Substitutions in a nanobody against an ASCH domain-containing protein

The target is an ASCH domain-containing protein from Vagococcus: MTDVIDLWEDFRATSDKSLPLDFTLLQFGNTKEMANDLANLVMTGEKTATSSLVPFNDYRNRKVSEVGDCYLLMGGNKECLAFLQITKTETCSFASITPQFAKEEGDGTFERWLEIHQAYYGHQMTLLGESLQPETKLHCEWFNVIHDLRN

The starting nanobody, numbered sequentially along its chain: QVQLVETGGGLVQTGGSLRLSCKASGRTISRLAMGWFRQAPGKERDFVAKISWDGSSTTYADSVKGRFTISRDNASNMVYLLMNNLKPEDTAVYYCAAGIFIRIGDGLEDLYRYWGQGTQVTVSS

The two are predicted to dock like this:
Amino acid sequence: MTDVIDLWEDFRATSDKSLPLDFTLLQFGNTKEMANDLANLVMTGEKTATSSLVPFNDYRNRKVSEVGDCYLLMGGNKECLAFLQITKTETCSFASITPQFAKEEGDGTFERWLEIHQAYYGHQMTLLGESLQPETKLHCEWFNVIHDLRN
Amino acid sequence: QVQLVETGGGLVQTGGSLRLSCKASGRTISRLAMGWFRQAPGKERDFVAKISWDGSSTTYADSVKGRFTISRDNASNMVYLLMNNLKPEDTAVYYCAAGIFIRIGDGLEDLYRYWGQGTQVTVSS
């Protein structure tokens, strides 16, 4: 297996883009199955965005993405799939999420997005001793595939 | 790839101080997250401290906060752990580790791919 840092360095050397020196490994989802499913949506172009819960990020002292940040997308078996770059970030309220964003996150419909994220973010808020509210803030990130590593 | 060598361990009295050093070779560490871990006999390896590639972010295990300080010098390819007010429960083999950040779901974790052989720290009463 080629060193992931060598993969990044080789890509930077051949790219006409101004790319940062560092990158972060990325697995969407917490299970192998979810990671494979969400990565497939990225590779087909269906998933171009993701969100996270601001109060939970703050609780864990988690640094969130900024525009220009780069990731190496991995599948559920840690296979290297693509380099991604963040193109936009925005702090949104939970209530302000649109059907377009739900599609960009890969959930298809707003109803499906809402079902998933009420459960997921609701649980995270419960861990903080609080409940999910319409005004609860999300960190929203958009990205492009800037290099396909398959084959 | 990256070789990590720890130095600075030894025997010290309770309340004393030690400074551990980790020299990296084979590759510059300027793009790597660096961390210190420790393992007491019969125990699992425990996280001690970590520092981001540019030194802008540090994290400590609760048991060492306020007593230990991690730092790095990317120009010399070195990472340090300053250990003050040492206690017998700090007795362990201390390991330097290098990795990159991995984001799994909402989490941000380090994926440590390179490890040193460790240096013994023994704190006597």

All structures and binding effects described here are computed, and none is measured.

1. D106F, in the nanobody's CDR3, is expected to reduce affinity. The original aspartate hydrogen-bonds to target Y120 and Q124 and rests against Y120, while its backbone bonds to target R60 and R62. With phenylalanine, the model cannot place the nanobody reliably. A bulky ring with no polar atoms is probably a poor partner for the tyrosine hydroxyl and glutamine amide here.

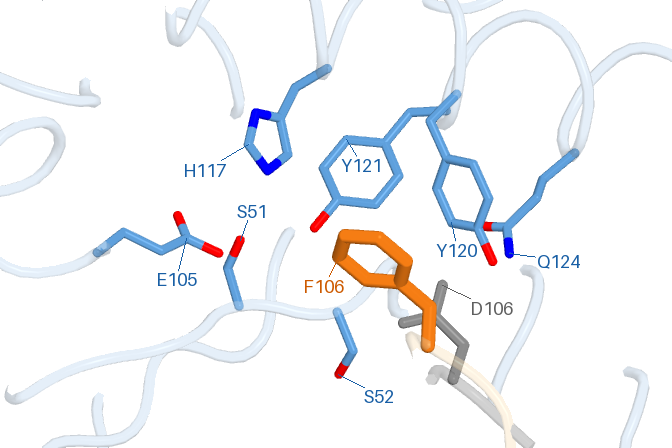
D106F near target Y120, Y121 and Q124, with the old side chain gray, the new one orange and target residues blue. The close-ups each come from a single predicted structure, whose polar contacts are dashed; the description keeps to bonds found in a majority of the models.

2. D106Q leaves predicted affinity about the same. Glutamine gives up the hydrogen bonds to target Y120 and Q124 but forms others with Y121 and the backbone of S51, and it lies against S52, Y120 and Y121. This suggests that the site needs hydrogen bonding more than a negative charge. The starting sequence remains the working design.

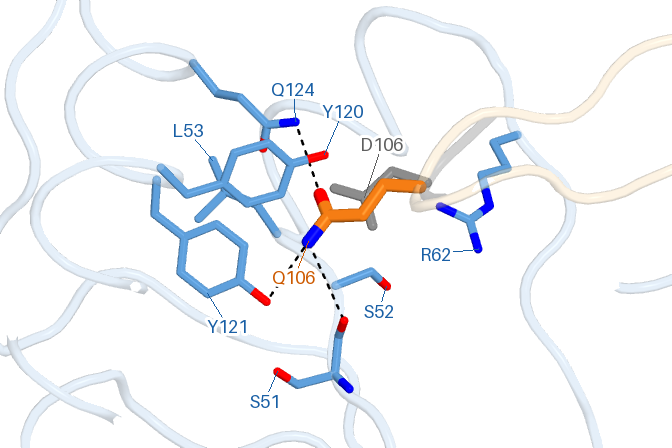
D106Q among target S51, S52, Y120, Y121 and Q124.

3. With I102L, the nanobody is less likely to bind, by the model. Isoleucine at this CDR3 position leans on target L25, and the leucine version yields no dependable complex. The side chains are the same size, so shape may matter. Isoleucine's β-branch favors an extended backbone, which could help its neighbors F101 and R103 pair with the target's strand.

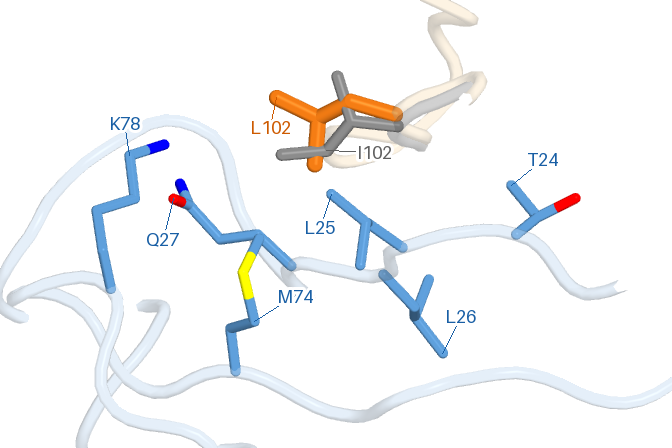
I102L beside target T24, L25, L26 and M74.

4. R103P is expected to reduce affinity sharply. The nanobody's R103 pairs backbone to backbone with target L25 and Q27. Its side chain touches L26, hydrogen-bonds to S65 and Y71 and forms a salt bridge with E141, despite the like charge of target R62 nearby. Proline lacks both that side chain and a backbone NH, which plausibly explains why no reliable binding mode is found.

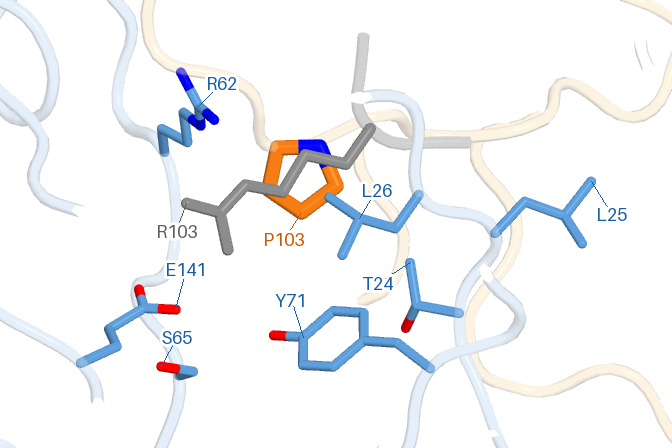
R103P with target L25, L26, S65, Y71 and E141.

5. G105M makes no real difference to predicted affinity. Methionine keeps glycine's backbone hydrogen bond with target Q27 and adds contact with G29, N30 and Y120. Elsewhere, nanobody R103, I104 and R113 come to touch target Y71, N30 and V4, respectively. There seems to be room for a side chain, but filling it brings no net gain, and glycine stays.

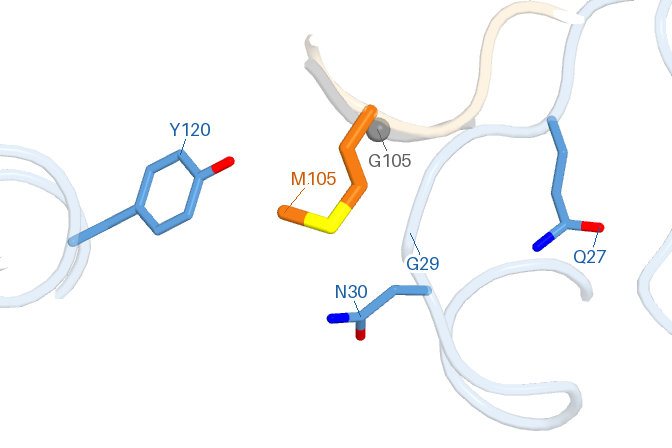
G105M next to target Q27, G29, N30 and Y120.

6. The nanobody is about as likely to bind with G107W as without it, by the model. Glycine only grazes target R60, whereas tryptophan lies against it. Salt bridges also appear between nanobody R31 and target D22, and between nanobody D106 and target R62. The added contacts do not explain the flat result, and the substitution is not kept.

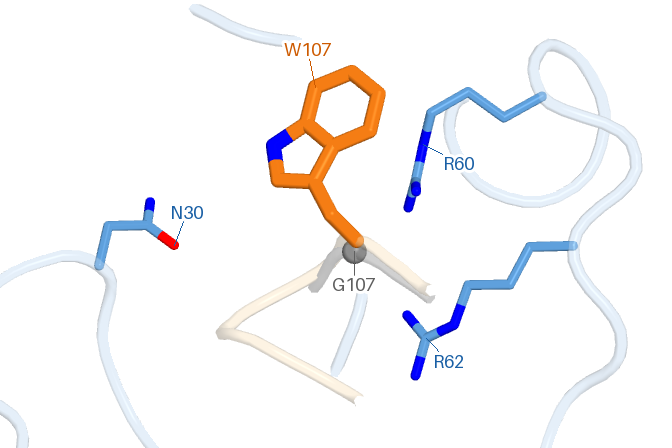
G107W near target N30, R60 and R62.

7. R103A is expected to reduce affinity, though less severely than proline does. Alanine could in principle still pair with the backbone of target L25 and Q27, yet the model again fails to settle on a complex. Arginine's side chain therefore appears to matter in its own right, probably through its long reach to target S65, Y71 and E141.

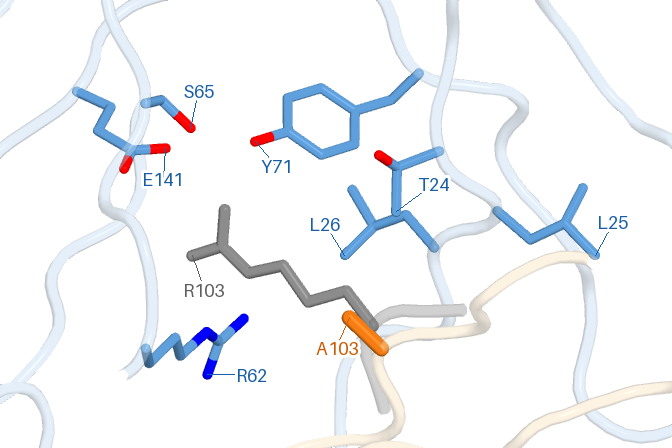
R103A with target L26, S65, Y71 and E141.

8. Y112K makes the nanobody far less likely to bind, by the model. This CDR3 tyrosine has no persistent contact with the target, but with lysine in its place the position of the whole nanobody becomes uncertain. Interface contacts do not account for this. One possibility is that the ring supports the fold of CDR3 from within.

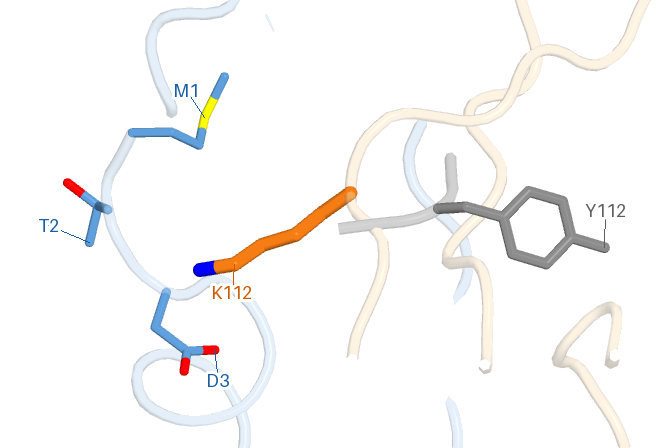
Y112K with target M1, T2 and D3.

9. F101L is expected to enhance affinity substantially. Phenylalanine's contact is a backbone hydrogen bond with target L25, and leucine preserves it while settling against T24. Nanobody R31 also gains a salt bridge with target D22, and nanobody R103 and R113 meet target R62 and V4, respectively. Those extras resemble ones in candidates that bring no benefit, so the likelier explanation is that a smaller aliphatic side chain fits better along the strand. This becomes the working design.

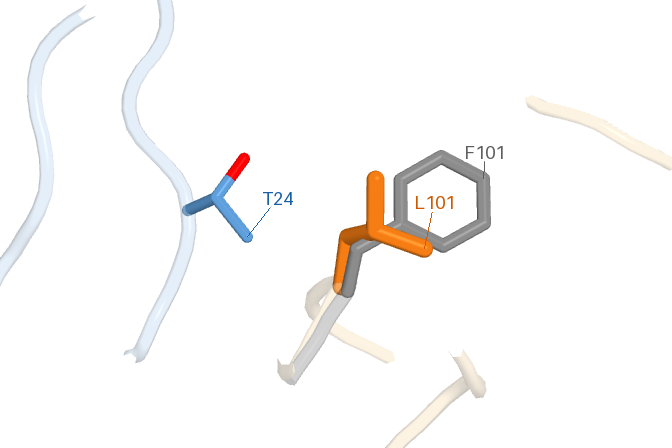
F101L beside target T24.

10. I104S/D106L, made on top of F101L, lowers predicted affinity. Serine only brushes target Q27, which isoleucine lay against. Leucine touches target N30 but loses aspartate's hydrogen bonds, including those to Y120 and Q124. The backbone bond of nanobody G105 shifts from target Q27 to G29, suggesting that the loop has slipped, and nanobody R27 loses its salt bridge with target E9. Either substitution could be responsible.

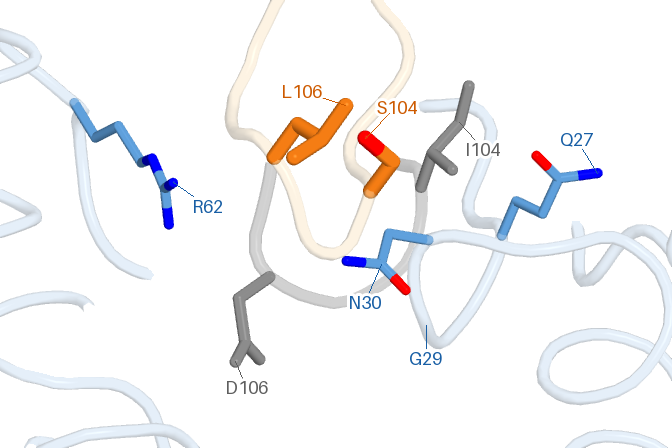
I104S/D106L near target Q27, G29, N30 and R62, with the old binder laid onto the new pose.

11. With G107S/L111E, the nanobody is more likely to bind, by the model. Old and new side chains alike make only glancing contact, position 107 with target R60 and position 111 with target L25. Elsewhere, nanobody I29, I102 and R113 gain contact with target I5, M74 and L25, respectively, while nanobody R27 loses its contact with I5 and its salt bridge with E9. These shifts do not clearly explain the gain or credit either substitution. Both join the working design.

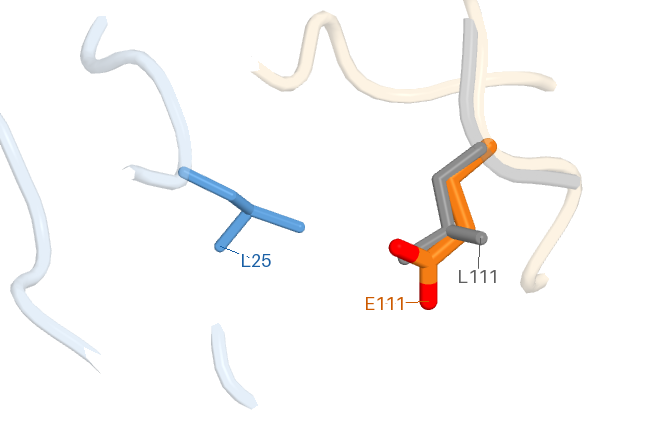
L111E beside target L25.

12. I104L/Y114E is expected to leave affinity roughly unchanged. Leucine rests on target Q27 just as isoleucine does. Glutamate loses tyrosine's hydrogen bond to target D3 and its contact with D3 and I5, but nanobody R27 picks up a salt bridge to D3 and contact with I5. That may be compensation, although the individual effects cannot be separated. Neither substitution is carried forward.

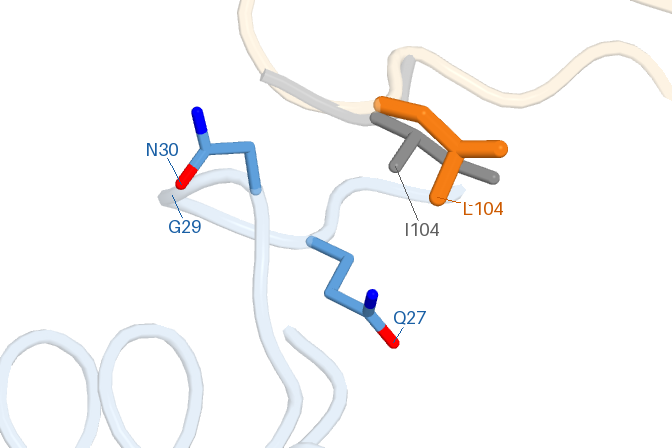
I104L near target Q27, G29 and N30.

13. R113L is expected to enhance affinity. Arginine lies against target V4 and L25, whereas leucine lies against V4 and I5 in the target's N-terminal helix. An uncharged, hydrophobic side chain is a plausible better match for this aliphatic patch. Among other shifts, nanobody R27 regains its contact with target I5 and its salt bridge with E9, and the backbone of nanobody Q1 bonds to target D3. The working design now includes L113.

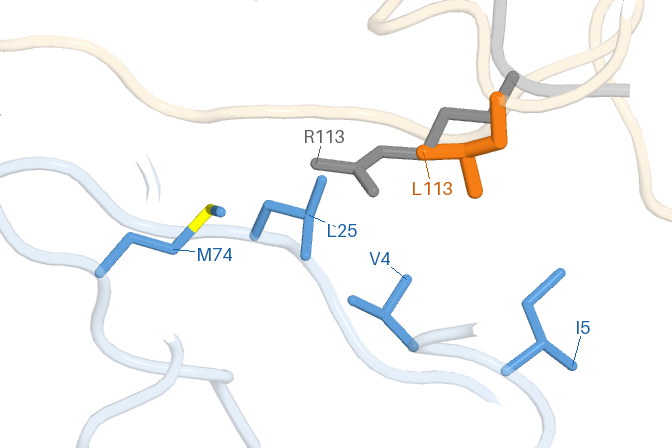
R113L among target V4, I5, L25 and M74.

14. I102M/D106W makes binding less likely, by the model. Methionine still touches target L25. Tryptophan stays against target Y120 but loses the hydrogen bonds to Y120 and Q124, and its backbone bonds to R62 instead of R60. Nanobody R103 also loses packing with target Y71, as does nanobody L113 with target I5. The blame cannot be divided, but the result agrees with the earlier losses from replacing I102 and from putting hydrophobic residues at 106.

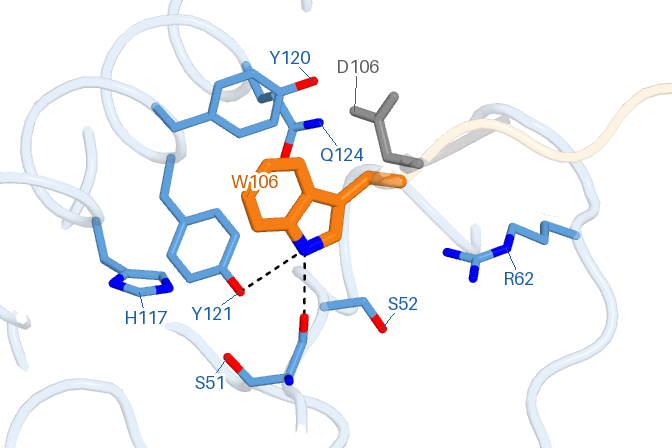
D106W among target R62, Y120, Y121 and Q124.

15. L101Q/L113I is expected to reduce affinity. Glutamine retains the backbone bond with target L25, while isoleucine touches target I5 but no longer reaches V4. The links from nanobody Q1 to target D3 and from nanobody R27 to target E9 also disappear. Poorer coverage of the helix or a polar side chain at 101 could be the cause, and both leucines are retained.

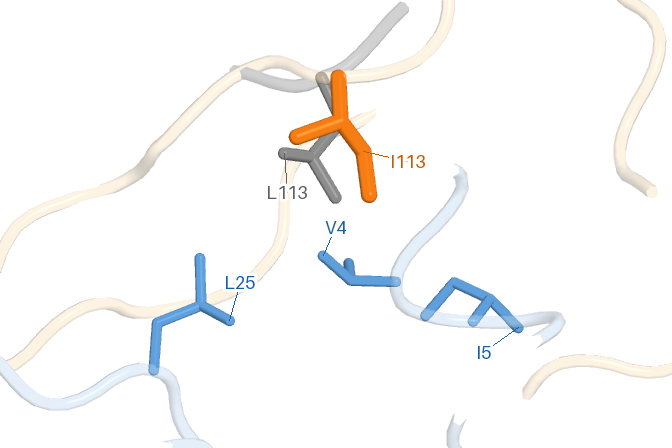
L113I near target V4, I5 and L25.

16. R27P/R31Y, in CDR1, leaves the nanobody less likely to bind, by the model. Proline merely touches target E9, where arginine forms salt bridges with D6 and E9 and lies against I5. Tyrosine keeps the contact with target L21 but loses the salt bridge with D22. Removing positive charge opposite these acidic residues is a reasonable explanation, though proline may also reshape the loop, and neither substitution is tested alone.

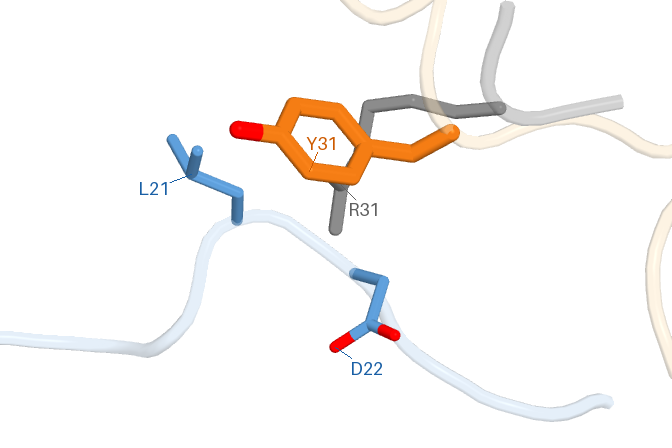
R31Y beside target L21 and D22.

The best design overall is candidate 13, which carries F101L/G107S/L111E/R113L. It has a confidently modelled interface and is expected to bind much more strongly than the starting nanobody.

Its sequence is: QVQLVETGGGLVQTGGSLRLSCKASGRTISRLAMGWFRQAPGKERDFVAKISWDGSSTTYADSVKGRFTISRDNASNMVYLLMNNLKPEDTAVYYCAAGILIRIGDSLEDEYLYWGQGTQVTVSS

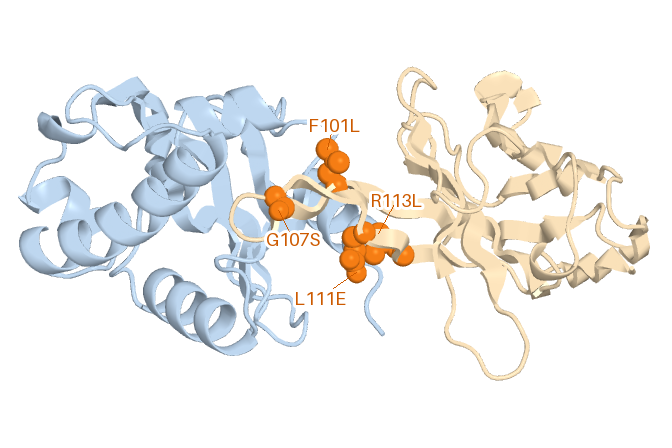
The whole final complex, with the target pale blue, the nanobody pale orange and the side chains that differ from the start as orange spheres.

The predictions favor a CDR3 that runs along the target's strand, with nanobody positions 101, 103 and 105 pairing with the backbone of target L25 and Q27. They favor leucine at 101, isoleucine at 102 and arginine at 103, whose side chain reaches target S65, Y71 and E141. Nanobody I100 and I104 add contact with target F23, L25 and Q27. Position 106 does best with a polar hydrogen-bonding side chain, aspartate or glutamine, near target Y120.

At the target's N-terminal helix, the model prefers leucine at nanobody position 113, against V4 and I5. The best design also keeps the CDR1 arginines, with R27 facing target D6 and E9 and R31 facing target D22. S107 and E111 are supported only as a pair, although in the final complex E111 lies against target L25 and forms a salt bridge with K78.

The predictions argue against proline or alanine at nanobody position 103, leucine at 102, bulky hydrophobic residues at 106 and replacing both CDR1 arginines. They also favor keeping Y112, even without a lasting target contact. Extra bulk at 105 or 107 adds contacts but no predicted affinity.